# Working notes on a nanobody against a ubiquitin-like domain

## The surface under the binder

The binder covers one continuous patch of the target: a short strand (Glu13 to Ser16), the loop after it (Leu17 to Asp20), and a helix face carrying Arg50, Ala53, Ala54, Ala57 and Val58, with Pro61 just beyond. Most of it is small and nonpolar, with charges at Glu13, Asp20 and Arg50. The target is the ubiquitin-like domain-containing protein from a Gemmatimonadaceae bacterium.

Target sequence: MPPFVTQLRTPAEAISLAPDGAQAITIRVQMLEAWDAVKVIAEPGTIVARVKAAALAVLAPDIPQPADVVTKLGGFEIRDESKSLAAAGVKDGSTLLLHVRRRQPLK

The binder is a nanobody, numbered sequentially along the chain shown.

Starting design: QVQLQESGGGLVQAGGSLRLSCAASGRDSNLLVMGWFRQAPGKEREFVTAILGPNVVLNYADSVKGRFTISRDNAKNTAYLQMNSLKPEDTAVYYCAGGRLVTGMSPSSYDYWGQGTQVTVSS

Co-folded model of the target and the binder:
């Protein structure tokens, strides 16, 4: 049976933040507002903020306030994005969910 | 079609600095990734650094970390490589590369290439 992944875009290649040959993990980063995902390959010592920034450059390059984007692992916000992937509990095959923090418009 | 044009190469003494520029022009020249490779005589082209979008550095080669800085001015469609504390080992032709797909540090990941600019560092 062919897969039915045609409902969601799957990138042809991943973003690599790791040197060739480095021990790296593959993270799926999904952004709710983009209805899309990208894979990021990074060393476990890479900070969450860097993975988020790389994914946003692909998924939402025009986003006006990247600081408004929340990063979640397993349904829980990673509040300190300066933590390494390892320190935040991100493992090979993990999915990070990005979505824009809900705010009231200023008037 | 995107065209990449490097500038800023030349001869410099060891310990000196140079700033390379790479201007992108042509239809759809707002590239997702821009980067720098270099090739010394008799060696394979090697990754130096690349920048994704306006400010996300993908990596620096270990040999240039702390000495080279990539930046990008999206309004000018131009990437820059600031090269400080230059060493004779940095002597090479420096190539600007650009791509539309999100990829890493392999030359095959880049769709567009400049003609290169010679950097020569004398002792």
């Amino acid at each position: 049976m062919p897969p039915f992944v045609t409902q969601l875009r799957t990138p042809a290649e991943a973003i690599s933040l790791a040197p060739d040959g480095a021990q790296a993990i593959t993270i799926r980063v999904q952004m709710l507002e983009a209805w899309d995902a990208v894979k990021v390959i990074a060393e476990p010592g890479t900070i969450v903020a860097r993975v988020k920034a790389a994914a946003l450059a692909v998924l939402a390059p025009d986003i006006p306030q990247p600081a408004d984007v929340v990063t979640k692992l397993g349904g829980f916000e990673i509040r300190d994005e300066s933590k390494s992937l390892a320190a935040a509990g991100v493992k090979d095959g993990s999915t990070l969910l990005l979505h824009v923090r809900r705010r009231q418009p200023l008037k | 079609q995107v065209q990449l044009q490097e500038s800023g190469g030349g001869l410099v003494q060891a310990g000196g600095s140079l700033r390379l520029s790479c201007a992108a022009s042509g239809r759809d020249s707002n590239l997702l990734v821009m980067g720098w490779f270099r090739q010394a005589p008799g060696k394979e082209r090697e990754f130096v650094t690349a920048i994704l979008g306006p400010n996300v550095v993908l990596n620096y080669a270990d040999s240039v970390k702390g000495r080279f800085t990539i930046s990008r001015d999206n309004a000018k469609n131009t990437a820059y490589l600031q090269m400080n504390s230059l060493k004779p080992e940095d002597t090479a032709v420096y190539y600007c590369a650009g791509g539309r797909l999100v990829t890493g540090m392999s030359p095959s990941s880049y769709d567009y290439w400049g003609q290169g600019t010679q950097v020569t560092v004398s002792s």

Structures and binding effects here are all computed; none has been measured.

At the start, the binder's CDR2 lies on the helix: Leu52 sits against target Ile15, Ala54 and Ala57, and Val56 against Ala53 and Ala54. The backbones of Val57 and Leu58 hydrogen-bond to Arg50. From CDR3, Met105 rests on Ala18 and Pro19. Each round is judged against the best design so far.

## CDR2 over the helix

Round 1 combines Leu32Asn + Leu52Tyr + Val102Thr. From what the model says, the trio likely diminishes binding by a large margin. Leu52 had its nonpolar contacts, while Leu32 and Val102 only grazed the target. The model cannot place the new complex with confidence, so the round does not show which substitution is to blame.

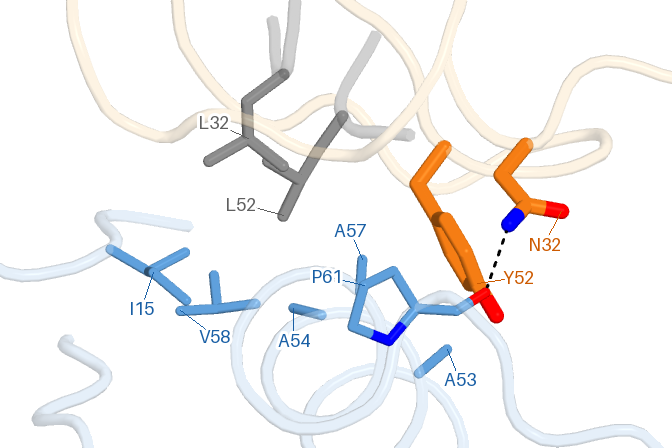
Leu32Asn and Leu52Tyr, old side chains gray and new ones orange, near target Ile15, Ala54, Ala57 and Val58 in blue. The close-ups each come from a single predicted structure, whose polar contacts are dashed; a bond that most other predictions lack is treated as absent in the text.

Round 2 makes Leu52Tyr alone. Scoring it suggests much poorer binding to the target. This isolates position 52: leucine fits against Ile15 and two helix alanines, and the tyrosine version has no reliable placement. Tyrosine's larger, partly polar side chain probably suits this small nonpolar site badly.

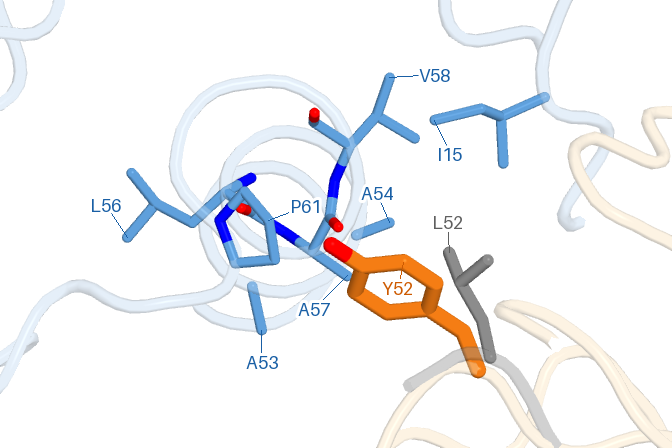
Leu52Tyr laid onto the earlier design's pose, near target Ile15, Ala54 and Ala57.

Round 3 pairs Leu52Ile + Leu58Tyr. Here's the takeaway: predicted binding deteriorates sharply. Isoleucine is as nonpolar as leucine but differently shaped, and Leu58 holds Arg50 through its backbone, which a new side chain could disturb only indirectly. With the modelled interface lost, the two effects cannot be separated.

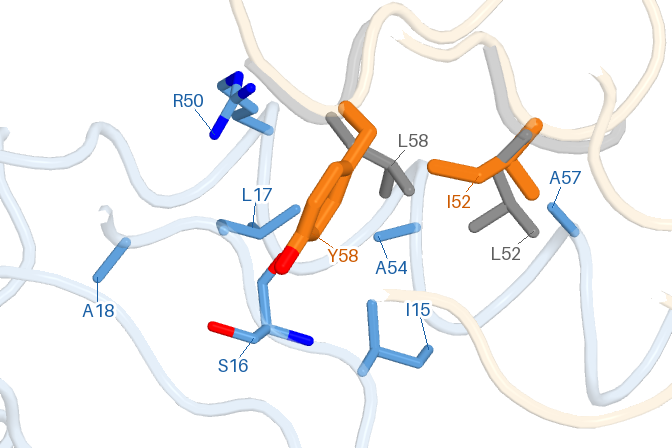
Leu52Ile and Leu58Tyr laid onto the earlier design's pose, near target Ile15, Arg50, Ala54 and Ala57.

Round 4 pairs Leu52Val + Thr103Leu. Summary: a large predicted setback. Valine is shorter than leucine and may fill less of the space over Ile15 and the alanines. Thr103 had only a slight contact with target Ala14, but its replacement shares the round, so the blame stays open.

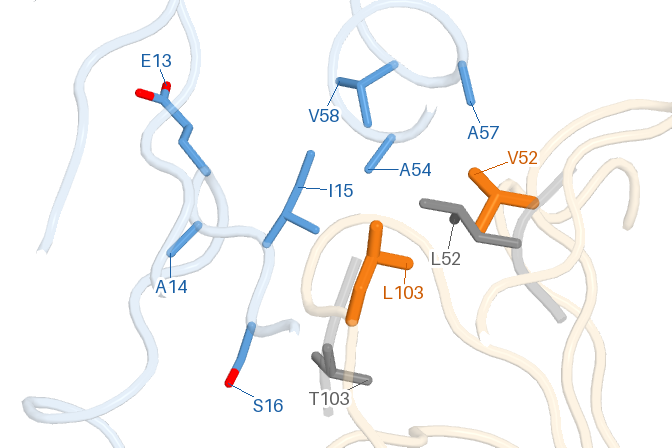
Leu52Val and Thr103Leu, near target Ala14, Ile15, Ala54 and Ala57.

## CDR1 at the end of the helix

Round 5 makes Leu32Lys alone. From what the model says, it likely has no real effect on binding. Leu32 skimmed target Ala57 and Val58; Lys32 settles more firmly against Val58 but gains no charged partner. The best design so far keeps leucine here.

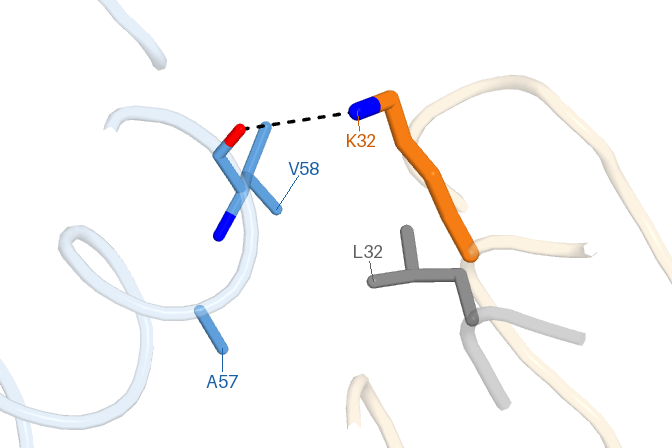
Leu32Lys, near target Ala57 and Val58.

## Around Arg50 and the neighboring loop

Round 6 combines Val57Gln + Leu58Trp + Thr103Arg. Scoring the trio suggests much poorer binding to the target. Positions 57 and 58 both reach Arg50 through their backbones, and neither bond can be relied on in the new model. Three changes at once leave the cause unassigned.

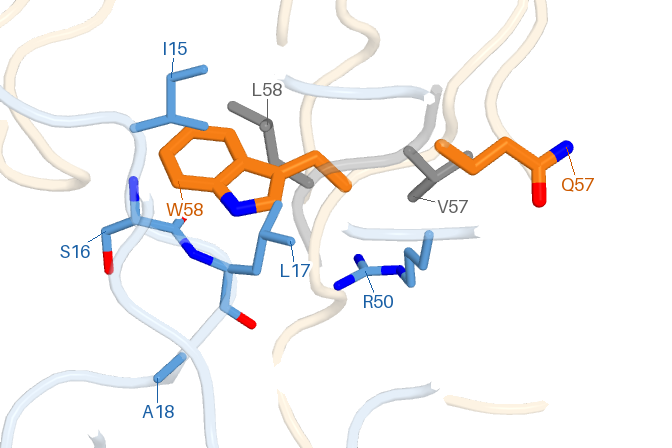
Val57Gln and Leu58Trp laid onto the earlier design's pose, near target Leu17, Ala18 and Arg50.

Round 7 pairs Leu52Met + Leu58Val. Here's the takeaway: binding is predicted to deteriorate badly. Both replacements are nonpolar, so loss of greasy character is not an obvious explanation. The model offers no dependable contacts to supply another.

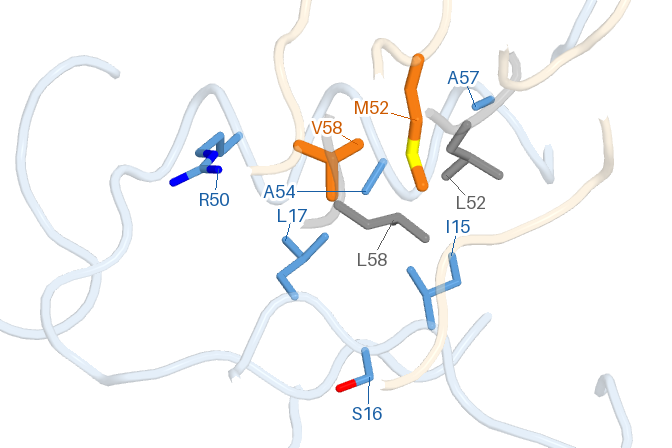
Leu52Met and Leu58Val, near target Ile15, Arg50, Ala54 and Ala57.

Round 8 pairs Val56Pro + Met105Tyr. Summary: a large predicted setback. Val56 sat on target Ala53 and Ala54, Met105 on Ala18 and Pro19. Both anchors change together and the binder's position becomes uncertain, so either could be responsible.

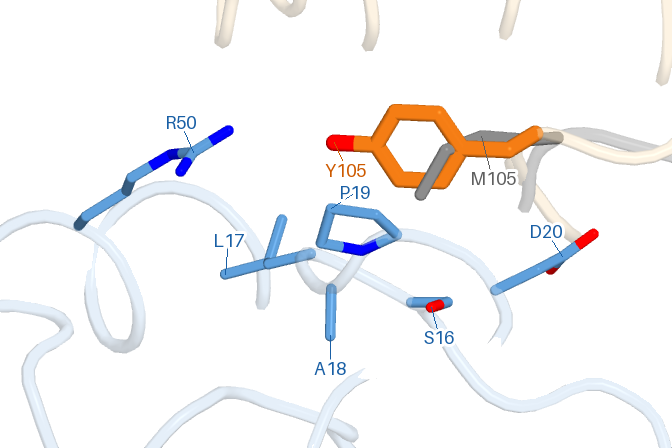
Met105Tyr, near target Ala18, Pro19 and Asp20.

## CDR3 along the strand

Round 9 pairs Leu101Lys + Thr103Met. From what the model says, the pair likely enhances binding, by a clear margin, and becomes the best design so far. Leu101 had no steady partner, whereas Lys101 lies against target Pro11 and Ala12. Met103 spreads light contact over Glu13, Ala14 and Ser16, where Thr103 met only Ala14. The added contact probably helps, though the two shares are not separated.

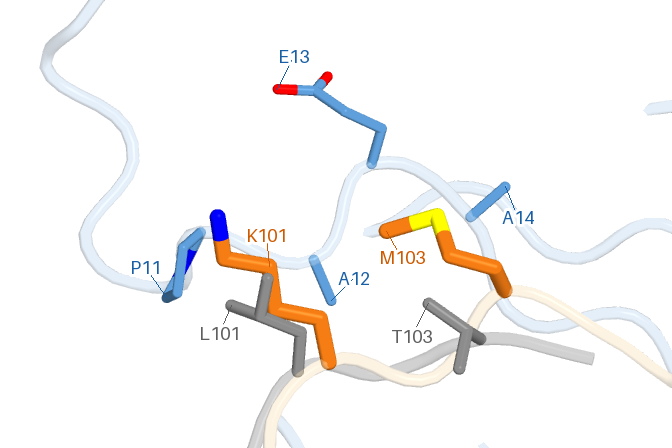
Leu101Lys and Thr103Met, near target Pro11, Ala12, Glu13 and Ala14.

Round 10 pairs Gly104Ala + Met105Leu. Scoring the pair suggests poorer binding to the target, so neither is kept. Leu105 makes only glancing contact with Ser16, Ala18 and Asp20, in place of methionine's firmer hold on Ala18 and Pro19. Ala104 loses a faint touch on Ser16. Nearby, the binder's Asn59 gives up a side-chain hydrogen bond to the backbone of target Leu17 and moves against Pro19. The weaker hold on the loop plausibly explains the drop.

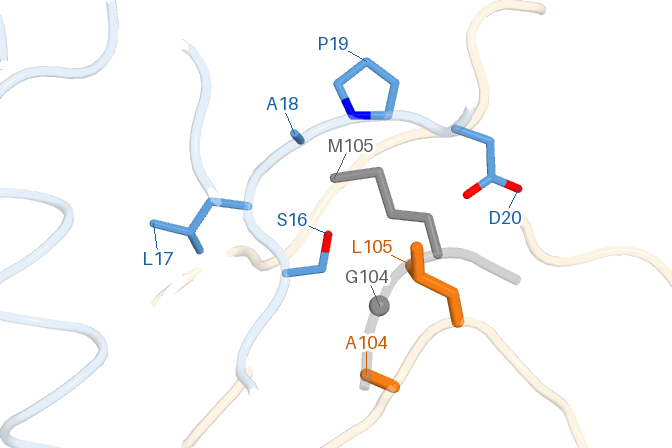
Gly104Ala and Met105Leu, near target Ser16, Ala18, Pro19 and Asp20.

Round 11 makes Val102Glu alone. Here's the takeaway: predicted binding deteriorates sharply. In the best design so far, Val102 lies against target Ile15. Glutamate puts a negative charge where a nonpolar side chain met another, a likely cost in this setting, and the model no longer finds a trustworthy arrangement.

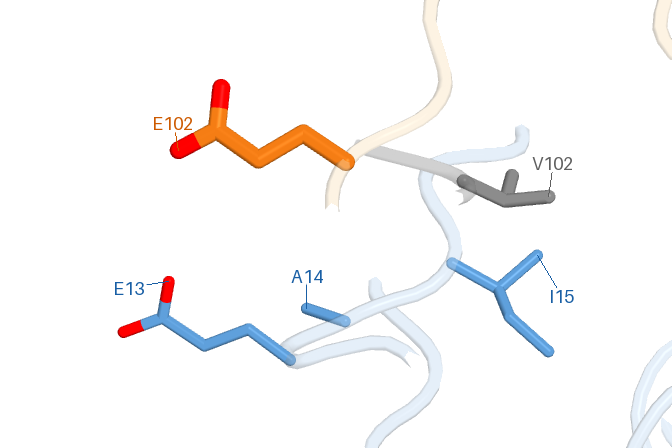
Val102Glu, near target Glu13, Ala14 and Ile15.

Round 12 pairs Leu58Phe + Lys101Glu. Summary: a large predicted setback. Lys101 had been resting on Pro11 and Ala12; Glu101 reverses its charge close to the target's own Glu13, which may be unfavorable. Phe58 changes at the same time beside Arg50, so the loss cannot be pinned on either.

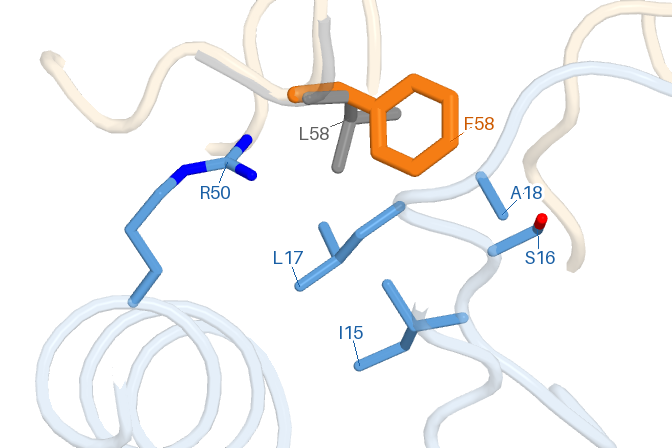
Leu58Phe laid onto the earlier design's pose, near target Leu17, Ala18 and Arg50.

## CDR1 between strand and helix

Round 13 makes Leu32Lys alone, now alongside Lys101 and Met103. From what the model says, it likely enhances binding by a large margin, and it is carried forward. Lys32 now forms a salt bridge with target Glu13 and a side-chain hydrogen bond to the backbone of Val58. Lys101 and Met103 also gain backbone-to-backbone hydrogen bonds with Ala14, while Leu52 gives up Ala57. The pairing of opposite charges, absent when this substitution was tried before, is a likely reason for the difference.

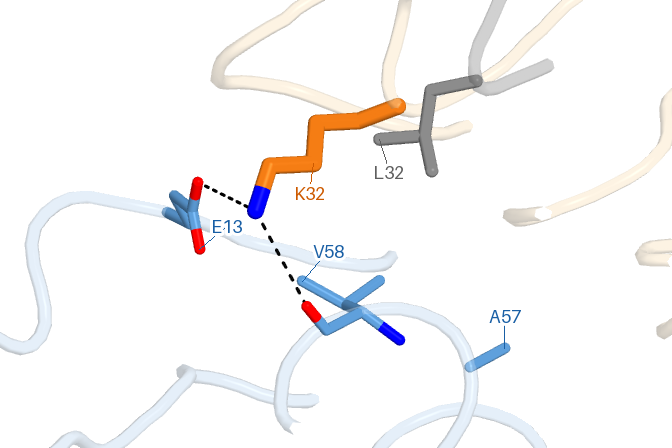
Leu32Lys in the later design, near target Glu13, Ala57 and Val58.

Round 14 combines Pro54Val + Lys101Tyr + Met103Ile. Scoring the trio suggests much poorer binding to the target. Val54 loses proline's contact with target Pro61. Tyr101 and Ile103 lose the backbone bonds to Ala14, though Ile103 keeps the one to Ser16. Lys32, itself unchanged, loses both Glu13 and its bond to Val58. These losses fit the result without ranking the three substitutions.

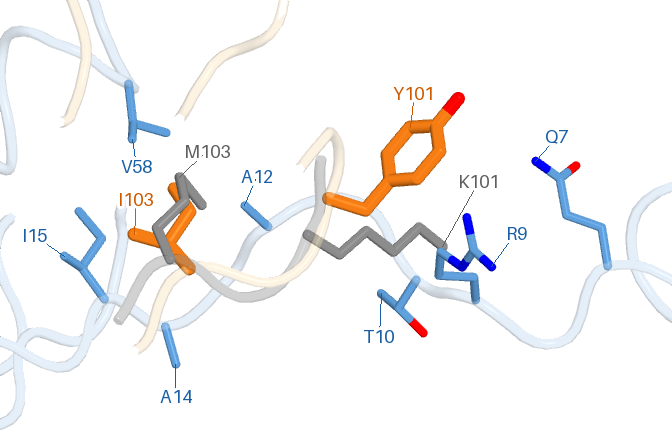
Lys101Tyr and Met103Ile, near target Ala12, Ala14, Ile15 and Val58.

## CDR3 near Asp20

Round 15 combines Val102Glu + Gly104Ser + Ser106Arg. Here's the takeaway: binding is predicted to improve clearly, and all three join the best design so far. Arg106 forms a salt bridge with target Asp20, which Ser106 only brushed. That new attraction is the likeliest contributor, but it was not tested alone. Glu102 and Ser104 keep the slight contacts of their predecessors, with Ala14 and Ser16. Val102 had already shifted off Ile15, which may be why glutamate is tolerated here.

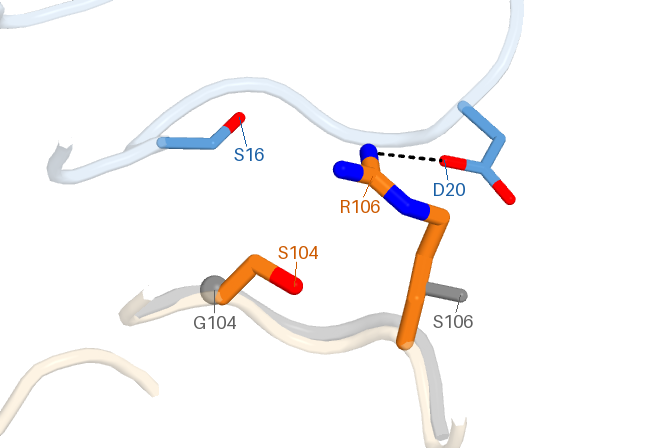
Gly104Ser and Ser106Arg, near target Ser16 and Asp20.

## CDR2 and its neighbors again

Round 16 pairs Val56Ile + Leu58Val. Summary: a large predicted setback. Val56 now sits on target Ala53 and Ala57, and Leu58 still holds Arg50 through its backbone. Both changes are modest and nonpolar, yet the model loses its grip on the complex. The contacts do not explain why.

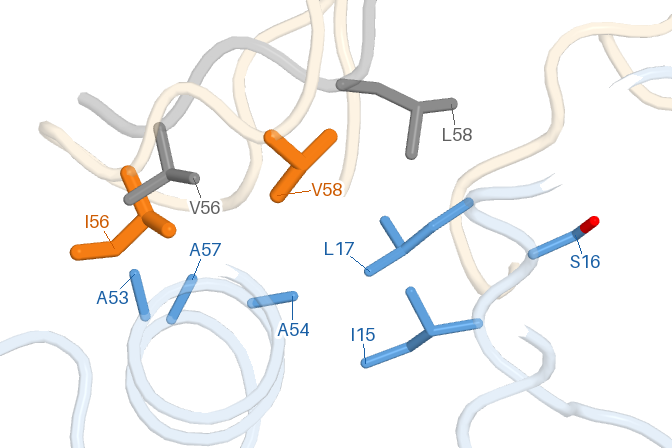
Val56Ile and Leu58Val, near target Ile15, Ala53, Ala54 and Ala57.

Round 17 pairs Lys32Ser + Ser104Lys. From what the model says, the pair likely diminishes binding by a large margin. Ser32 has no charge to offer Glu13, so the salt bridge becomes a passing touch. Lys104 gains firmer contact with Ser16, and Met105 reaches Leu17, but these gains do not compensate. Losing the charge pair is the probable main cost, although Lys104 may contribute.

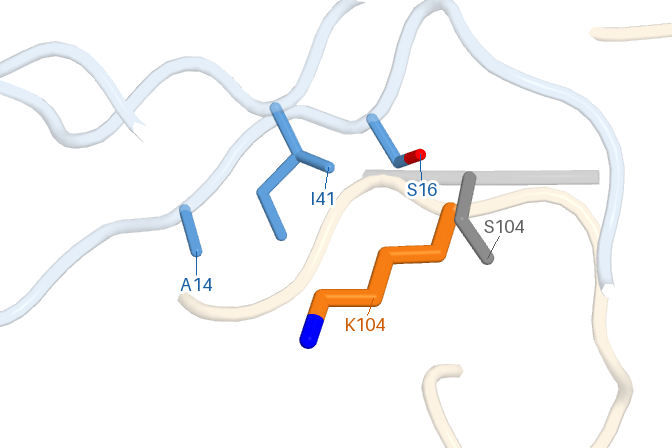
Ser104Lys, near target Ala14, Ser16 and Ile41.

Round 18 pairs Leu52Met + Val57Tyr. Scoring the pair suggests much poorer binding to the target. Leu52 had been seated on Ile15 and Ala54, while Val57 only grazed Arg50. No settled interface survives in the model, and the two changes cannot be told apart.

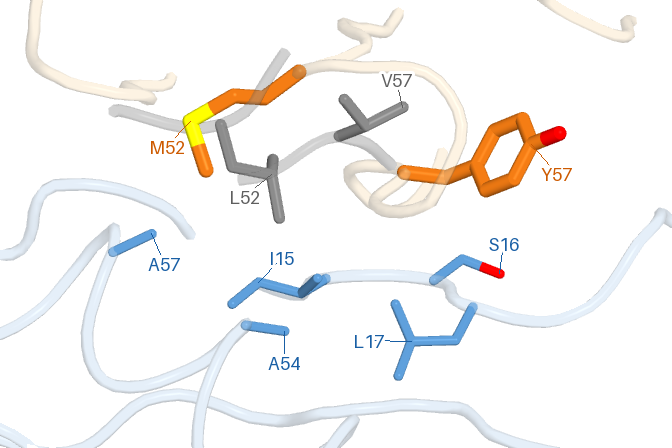
Leu52Met and Val57Tyr, near target Ile15, Leu17, Ala54 and Ala57.

## The design that stands

The overall best is the round 15 design, carrying Leu32Lys, Leu101Lys, Val102Glu, Thr103Met, Gly104Ser and Ser106Arg. Its predicted binding is far better than the starting design's.

Final design: QVQLQESGGGLVQAGGSLRLSCAASGRDSNLKVMGWFRQAPGKEREFVTAILGPNVVLNYADSVKGRFTISRDNAKNTAYLQMNSLKPEDTAVYYCAGGRKEMSMRPSSYDYWGQGTQVTVSS

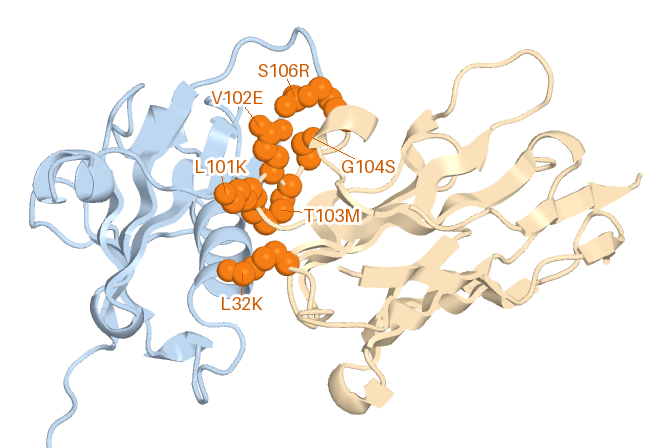
The whole final complex, target pale blue and binder pale orange, with the side chains that differ from the start as orange spheres.

## What this target wants from a binder

The predictions favor a nonpolar center flanked by positive charges. Over Ile15 and the helix alanines, they favor leucine at binder position 52. Tyrosine fails there alone; isoleucine, valine and methionine fail only in company, so the case against them is weaker. Val56, Pro54 and Met105 are also best kept for their nonpolar contacts, though their replacements were never tested singly.

The target's acidic residues call for basic partners. Lysine at 32 suits Glu13, but its benefit depends on the surrounding CDR3. Arginine at 106 probably suits Asp20. Along the strand, Lys101 and Met103 work as a pair, with backbone bonds to Ala14 and, from Met103, to Ser16.

Near Arg50, the backbone of Leu58 makes the contact, and every round that altered this residue fared much worse, always with another change present. Leaving it alone is the cautious choice. What to avoid is bulk at 52, loss of the positive charge at 32, and a negative charge at 102 while that residue faces Ile15. A negative charge at 101 also looks risky, though less certainly.